# A nanobody interface with a DUF7696 family protein

The target was a DUF7696 family protein from Geminicoccus.

Target sequence: MTGIKVRSELSDEPVDIYSEAWRHECECRYVLDGLHSKESRNRWLYGSPDGAQPADGNFPRGCVAKIRGVEAADRIKAGVLDIIQSRKTRAAASS

Starting nanobody (VHH), numbered sequentially along the chain: DVQLQASGGGSVQAGGSLRLSCVASQNLFNVFFSGWYRQVPGSQRERVALITRSGPLYAGSVEGRFTISRDNAKNSIYLQMNNLKPEDSAVYYCRAYAKGDYWGQGTQVTVSS

All structures and outcomes described here were computed, and none was measured.

## CDR3 and CDR1 beside the target's Arg75 and Ala78

The first trial changed the binder's Val31 to Ile in CDR1 and Tyr97 to Thr in CDR3. The predicted result for binding was a loss relative to the starting design. Val31 had made no steady contact, whereas Tyr97 had rested against the target's helical residues Arg75 and Ala78. Threonine may have been too short to cover that surface, but the variant could not be placed with confidence, and the effects of the two substitutions could not be separated.

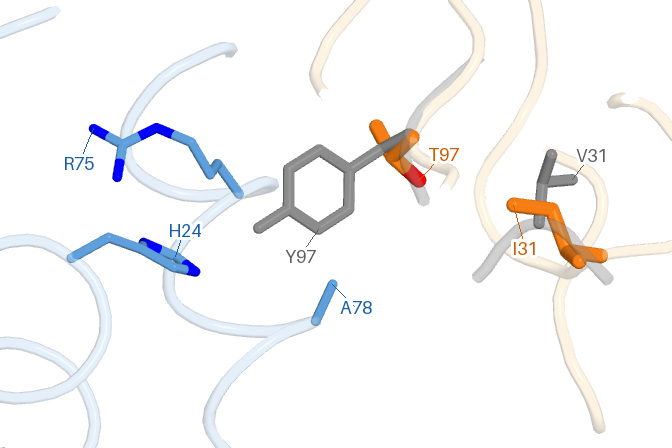
Tyr97 to Thr and Val31 to Ile, laid onto the earlier pose, with old side chains in gray, new ones in orange and the target's His24, Arg75 and Ala78 in blue. These views use one predicted model apiece and draw its polar contacts as dashes; the discussion ignores those that don't recur across predictions.

The second trial, also made from the starting design, changed Tyr97 to Ser and Ala98 to Ser in CDR3. On this prediction, the pair would make binding far weaker. Ala98 had no consistent partner on the target, and no reliable pose emerged for the variant. Losing the ring at position 97 was again a plausible cause, since serine offers little surface to an arginine's hydrocarbon stem or an alanine's methyl group.

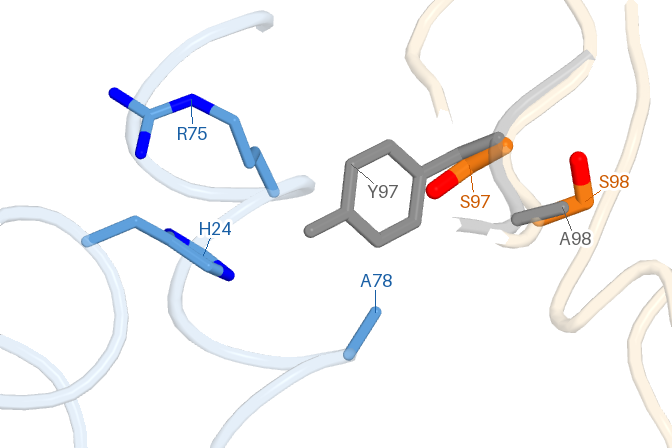
Tyr97 to Ser and Ala98 to Ser, laid onto the earlier pose beside the target's His24, Arg75 and Ala78.

The third trial combined Phe33 to Arg in CDR1 with Arg95 to His in CDR3. The takeaway was that predicted binding deteriorated sharply. Phe33 had lain against the target's Asp74 and Ala78. Arg95 had leaned on the target's Glu71 and hydrogen-bonded to its backbone, although it also sat near the like charge of the target's Arg75. Any relief of that repulsion may have been outweighed by lost packing and reach, but the variant's placement was too uncertain to tell.

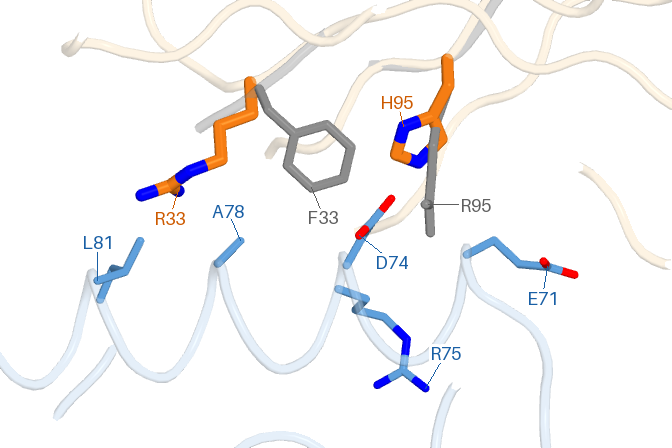
Phe33 to Arg and Arg95 to His, laid onto the earlier pose beside the target's Glu71, Asp74, Arg75, Ala78 and Leu81.

## Around the target's Glu71 and Asp74

The fourth trial changed only Leu50 to Phe in CDR2. Given this substitution, modelled binding dropped steeply. Leu50 had merely grazed the target's Asp74, but that aspartate also accepted a hydrogen bond from the binder's Tyr37 and formed a salt bridge with its Arg47. A rigid ring may have crowded this arrangement, although there was no dependable pose to confirm it.

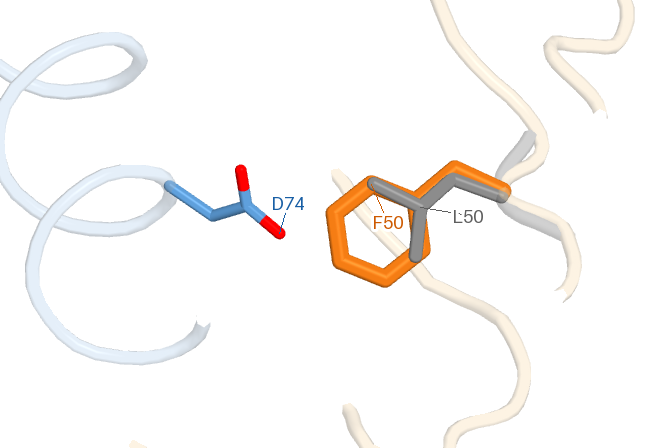
Leu50 to Phe, laid onto the earlier pose beside the target's Asp74.

The fifth trial changed Asp101 to Glu in CDR3. For binding to the target, this was predicted to be harmful. The aspartate had lightly touched the target's Arg75, while the longer glutamate brushed the target's Glu71 instead. The same negative charge thus traded a positive neighbor for a negative one, which could account for the loss.

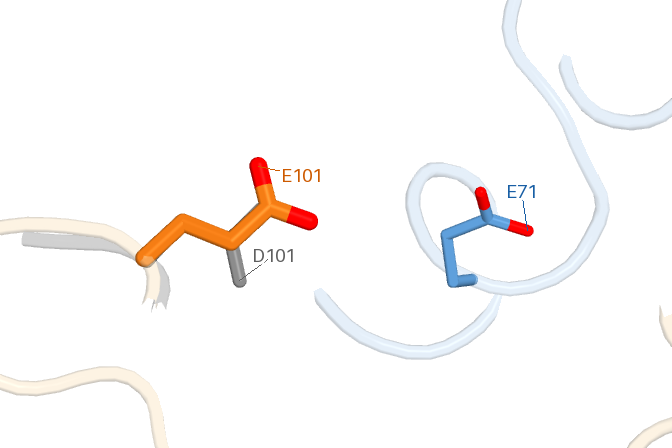
Asp101 to Glu beside the target's Glu71, with the old binder laid onto the new pose.

The sixth trial changed the binder's Phe33 to Lys and Leu50 to Lys. The computed verdict on binding was a large loss, and the starting design remained the best design so far. Both original side chains had touched the target's Asp74, and Phe33 had also covered its Ala78. Lysines might seem natural partners for an aspartate, yet the variant found no convincing pose. With that charge already paired to the binder's Arg47, nonpolar packing was probably worth more than extra positive charge.

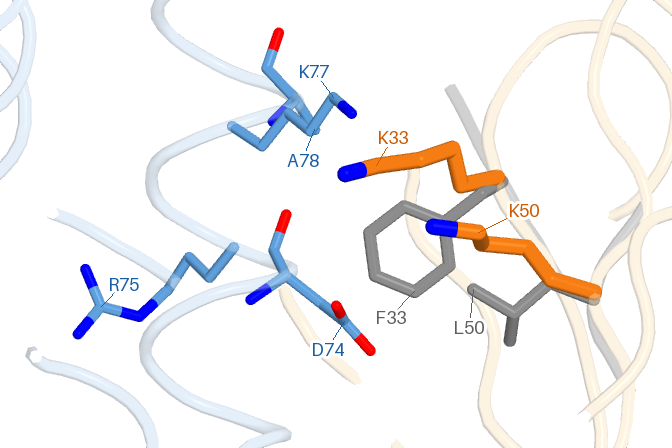
Phe33 to Lys and Leu50 to Lys, laid onto the earlier pose beside the target's Asp74, Arg75, Lys77 and Ala78.

## The CDR2 loop and position 97 of CDR3

The seventh trial paired Pro56 to Ile in CDR2 with Tyr97 to Phe in CDR3. On this prediction, the pair would make binding stronger, and it was carried forward in the best design so far. Tyrosine had met the target's Arg75 and Ala78, whereas phenylalanine lay against its His24 and Arg75, both good partners for an aromatic face. Neither proline nor isoleucine at position 56 held a steady contact, though removing proline may have freed the loop's backbone. Neither substitution could be credited alone.

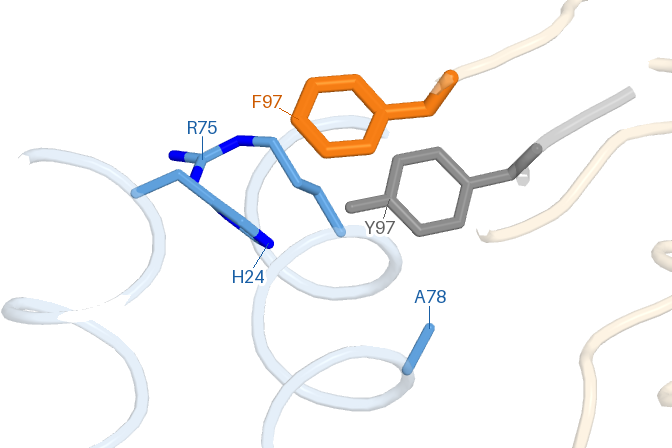
Tyr97 to Phe beside the target's His24, Arg75 and Ala78.

The eighth trial added Gly55 to Ser in CDR2. The upshot was that predicted binding improved, so Ser55 joined Ile56 and Phe97 in the best design so far. Glycine had made no lasting contact, but serine settled against the target's Leu81. The binder's Leu57 now reached that leucine too, and its Thr52 gained a hydrogen bond to the target's Asp82. Replacing a flexible glycine may have favored a loop shape that fitted this stretch of helix.

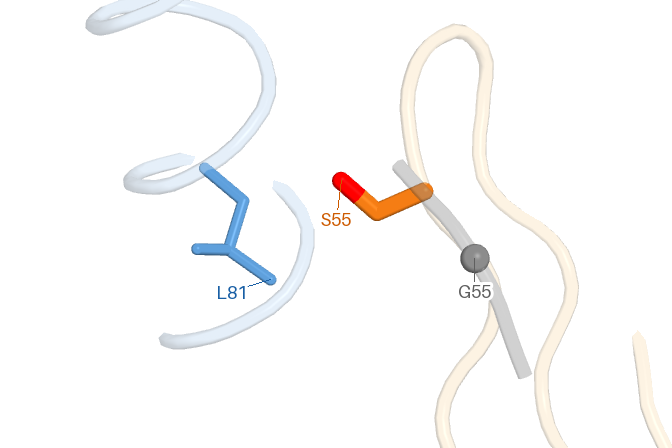
Gly55 to Ser beside the target's Leu81.

## The binder's Leu50 and Arg95 at the acidic patch

The ninth trial changed the binder's Leu50 to Glu and Arg95 to Tyr. With both in place, modelled binding fell far below that of the best design so far. In that design Leu50 sat against the target's Asp74, and Arg95 retained its packing and hydrogen bond at the target's Glu71. Glutamate would bring like charges together, and tyrosine might miss the backbone bond, but both explanations were inferences without a trustworthy pose.

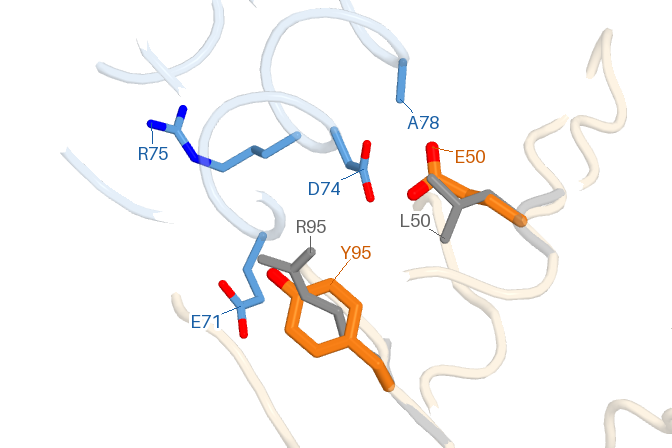
Arg95 to Tyr and Leu50 to Glu, laid onto the earlier pose beside the target's Glu71, Asp74, Arg75 and Ala78.

The tenth trial changed the binder's Leu50 to Thr alone. For binding, the substitution was computed to be very harmful. Leucine's contact with the target's Asp74 gave way to an uncertain placement of the binder. Because the smaller, more polar threonine and the larger phenylalanine had each fared badly, the position appeared to depend on leucine's particular size and shape.

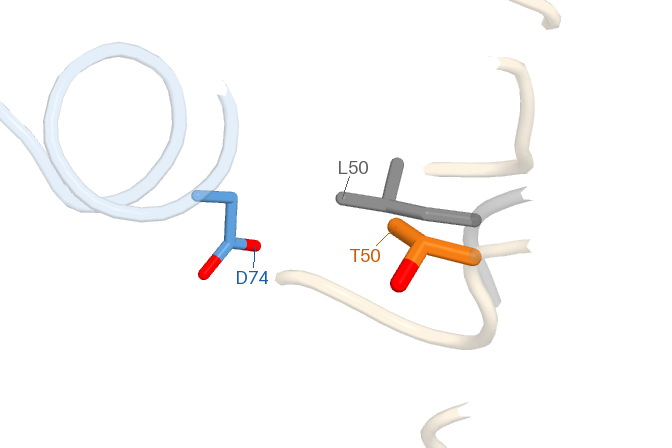
Leu50 to Thr beside the target's Asp74.

The eleventh trial changed Arg95 to Met in CDR3. The predicted effect on binding was a loss. Methionine only skimmed the target's Glu71 and could not donate a hydrogen bond to its backbone. Elsewhere the binder's Tyr37 and Gln44 gained contact with the target's Val70 and Gly57, respectively, and the binder's Asp101 formed a salt bridge with the target's Arg75. These additions apparently did not make up for the missing guanidinium group.

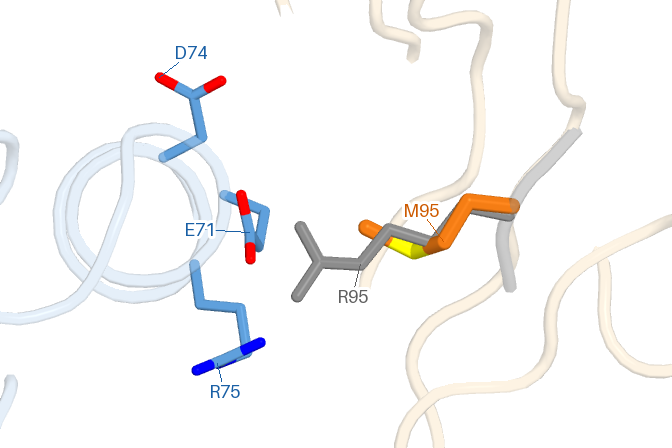
Arg95 to Met beside the target's Glu71, Asp74 and Arg75.

The twelfth trial combined Phe32 to Pro in CDR1 with Leu50 to Tyr in CDR2. On this prediction, the two would make binding much weaker. Phe32 had rested on Leu10 in a target loop, whereas proline made only glancing contact with the target's Asp82. Tyr50 spread across the target's Asp74 and Ala78, and the binder's Asp101 gained a salt bridge to the target's Arg75. However, the binder's Arg53 lost its backbone hydrogen bond to the target's Asp82, and the binder's Leu57 left the target's Leu81. Either substitution might have disturbed the seating of CDR2.

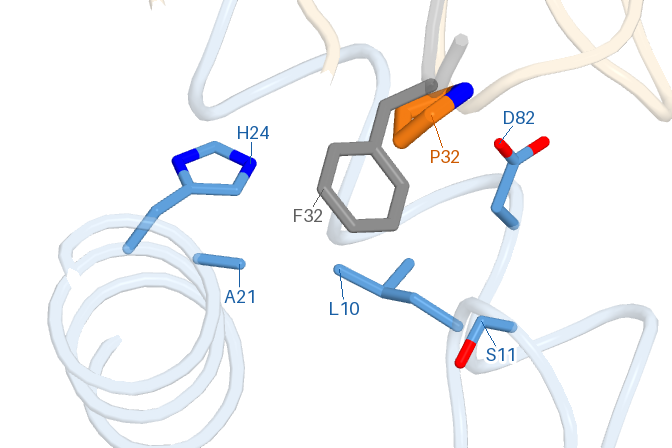
Phe32 to Pro among the target's Leu10, Ser11, Ala21, His24 and Asp82.

## Loops facing the target's Asp82 and His24

The thirteenth trial changed Asn30 to Met in CDR1 and Arg53 to Ser in CDR2. In short, predicted binding deteriorated greatly. Asn30 had no regular contact, while Arg53 had lain along the target's Asp82 and hydrogen-bonded to it through the binder's backbone. Serine could in principle keep such a bond, but it lacks arginine's length and positive charge. That may have mattered, though the variant had no well-defined pose and Met30 could also have contributed.

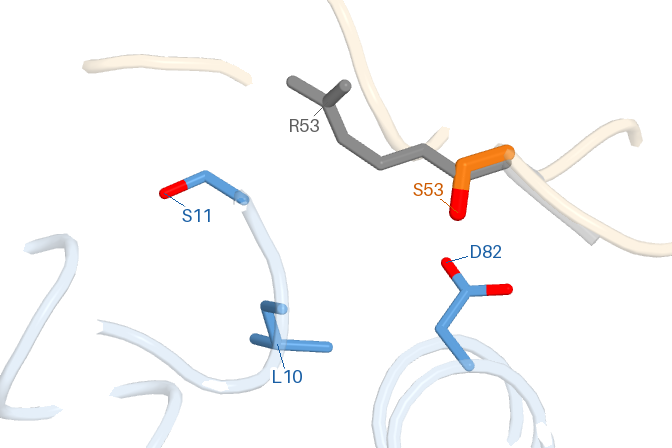
Arg53 to Ser, laid onto the earlier pose beside the target's Leu10, Ser11 and Asp82.

The fourteenth trial returned the binder's Phe97 to Tyr. Given this reversal, modelled binding stayed about level, and Phe97 was retained. Tyrosine kept the contacts with the target's His24 and Arg75 and added a hydrogen bond to its Glu20, perhaps only repaying the cost of taking the hydroxyl out of water. The near equivalence suggested that Ile56 had played a part in the seventh trial, although Ser55 had since changed the background.

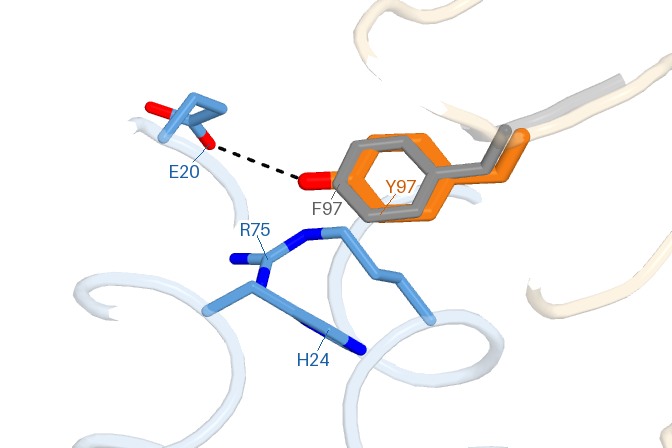
Phe97 to Tyr beside the target's Glu20, His24 and Arg75.

## CDR2 along the target's Leu81 to Gln85

The fifteenth trial combined Ser54 to Tyr in CDR2 with Arg95 to Tyr in CDR3. For binding to the target, the pair was predicted to be severely harmful. Tyr54 still touched the target's Asp82 and Gln85 but lost the hydrogen bonds that serine's backbone and hydroxyl had made to the aspartate. Tyr95 stayed against the target's Glu71, exchanging the bond to that residue's backbone for one to the target's Arg75. New packing by the binder's Phe33, Tyr37 and Gln44 apparently could not compensate, and the share of each tyrosine remained unresolved.

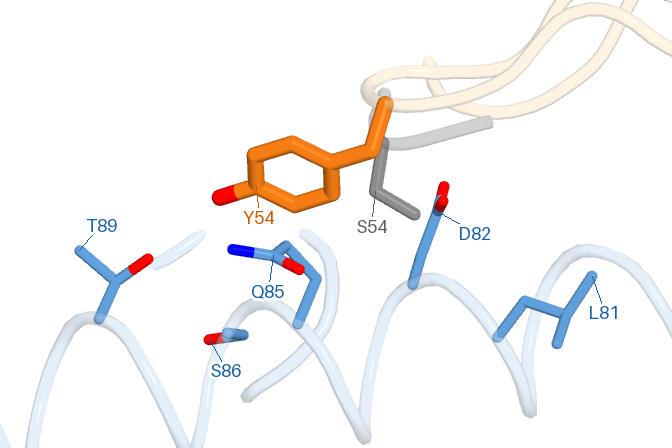
Ser54 to Tyr beside the target's Leu81, Asp82, Gln85, Ser86 and Thr89.

The sixteenth trial changed Leu57 to Pro in CDR2. The computed result for binding was a large loss. Leu57 had formed a hydrophobic contact with the target's Leu81, and the variant could not be positioned reliably. Proline would shorten the side chain's reach and constrain the backbone, and either effect might have unsettled the loop.

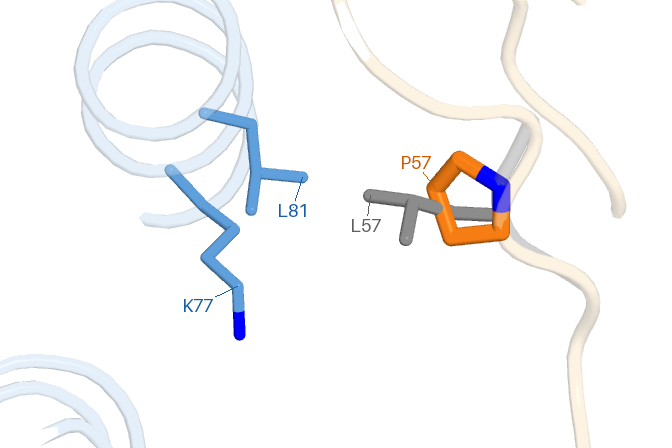
Leu57 to Pro, laid onto the earlier pose beside the target's Lys77 and Leu81.

The seventeenth trial changed Ser54 to Ala in CDR2. On this prediction, the substitution would make binding weaker. Alanine preserved the packing against the target's Asp82 and Gln85, as well as the backbone hydrogen bond to the aspartate. Only the side-chain hydrogen bond disappeared, which pointed to a contribution from serine's hydroxyl itself.

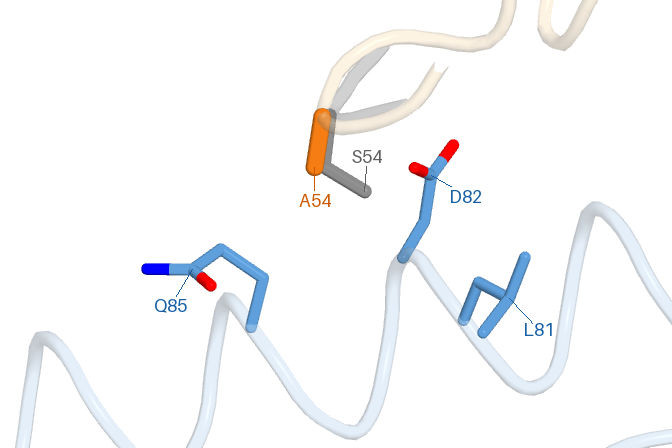
Ser54 to Ala beside the target's Leu81, Asp82 and Gln85.

## The interface as a whole

The best design overall came from the eighth trial and carried Gly55 to Ser, Pro56 to Ile and Tyr97 to Phe. It was predicted to bind far better than the starting design, and its interface was modelled with confidence.

Final sequence: DVQLQASGGGSVQAGGSLRLSCVASQNLFNVFFSGWYRQVPGSQRERVALITRSSILYAGSVEGRFTISRDNAKNSIYLQMNNLKPEDSAVYYCRAFAKGDYWGQGTQVTVSS

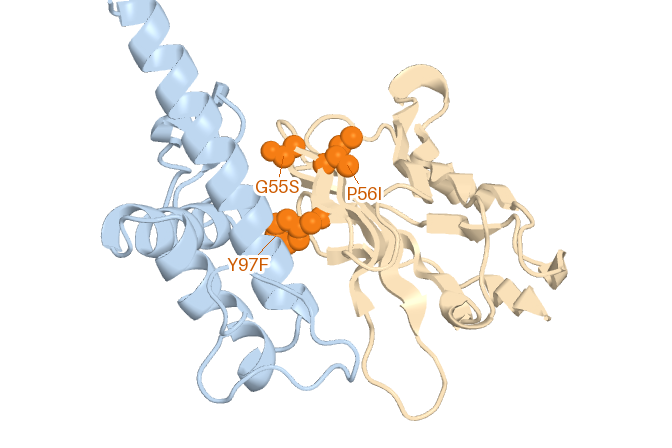
The whole final complex, with the target in pale blue, the binder in pale orange and the side chains that differ from the start as orange spheres.

The predictions favored a binder that followed the target's helical surface from Glu71 to Gln85. At one end, the binder's Arg95 bonded to the backbone of the target's Glu71, while the binder's Leu50 fitted against the target's Asp74. The framework residues Tyr37, Arg47 and Trp103 also engaged this acidic patch, though they were never varied. Aromatic rings appeared to suit the neighboring surface: the binder's Phe33 met the target's Arg75 and Ala78, its Phe32 met the target's Leu10, and either Phe or Tyr at position 97 met the target's His24 and Arg75. These rings were removed only in paired substitutions, so their individual importance was less certain.

At the other end, the predictions favored a CDR2 that offered hydrogen bonds to the target's Asp82 from Thr52, the Arg53 backbone and a small, hydroxyl-bearing Ser54, while Ser55 and a hydrophobic Leu57 covered the target's Leu81. They disfavored bulkier, smaller or charged replacements for the binder's Leu50, the loss of its Arg95 or Ser54 hydroxyl, proline at position 57 and glutamate at position 101. Preserving the hydrogen bonds to the target's Glu71 and Asp82 appeared to serve predicted binding better than adding contacts elsewhere.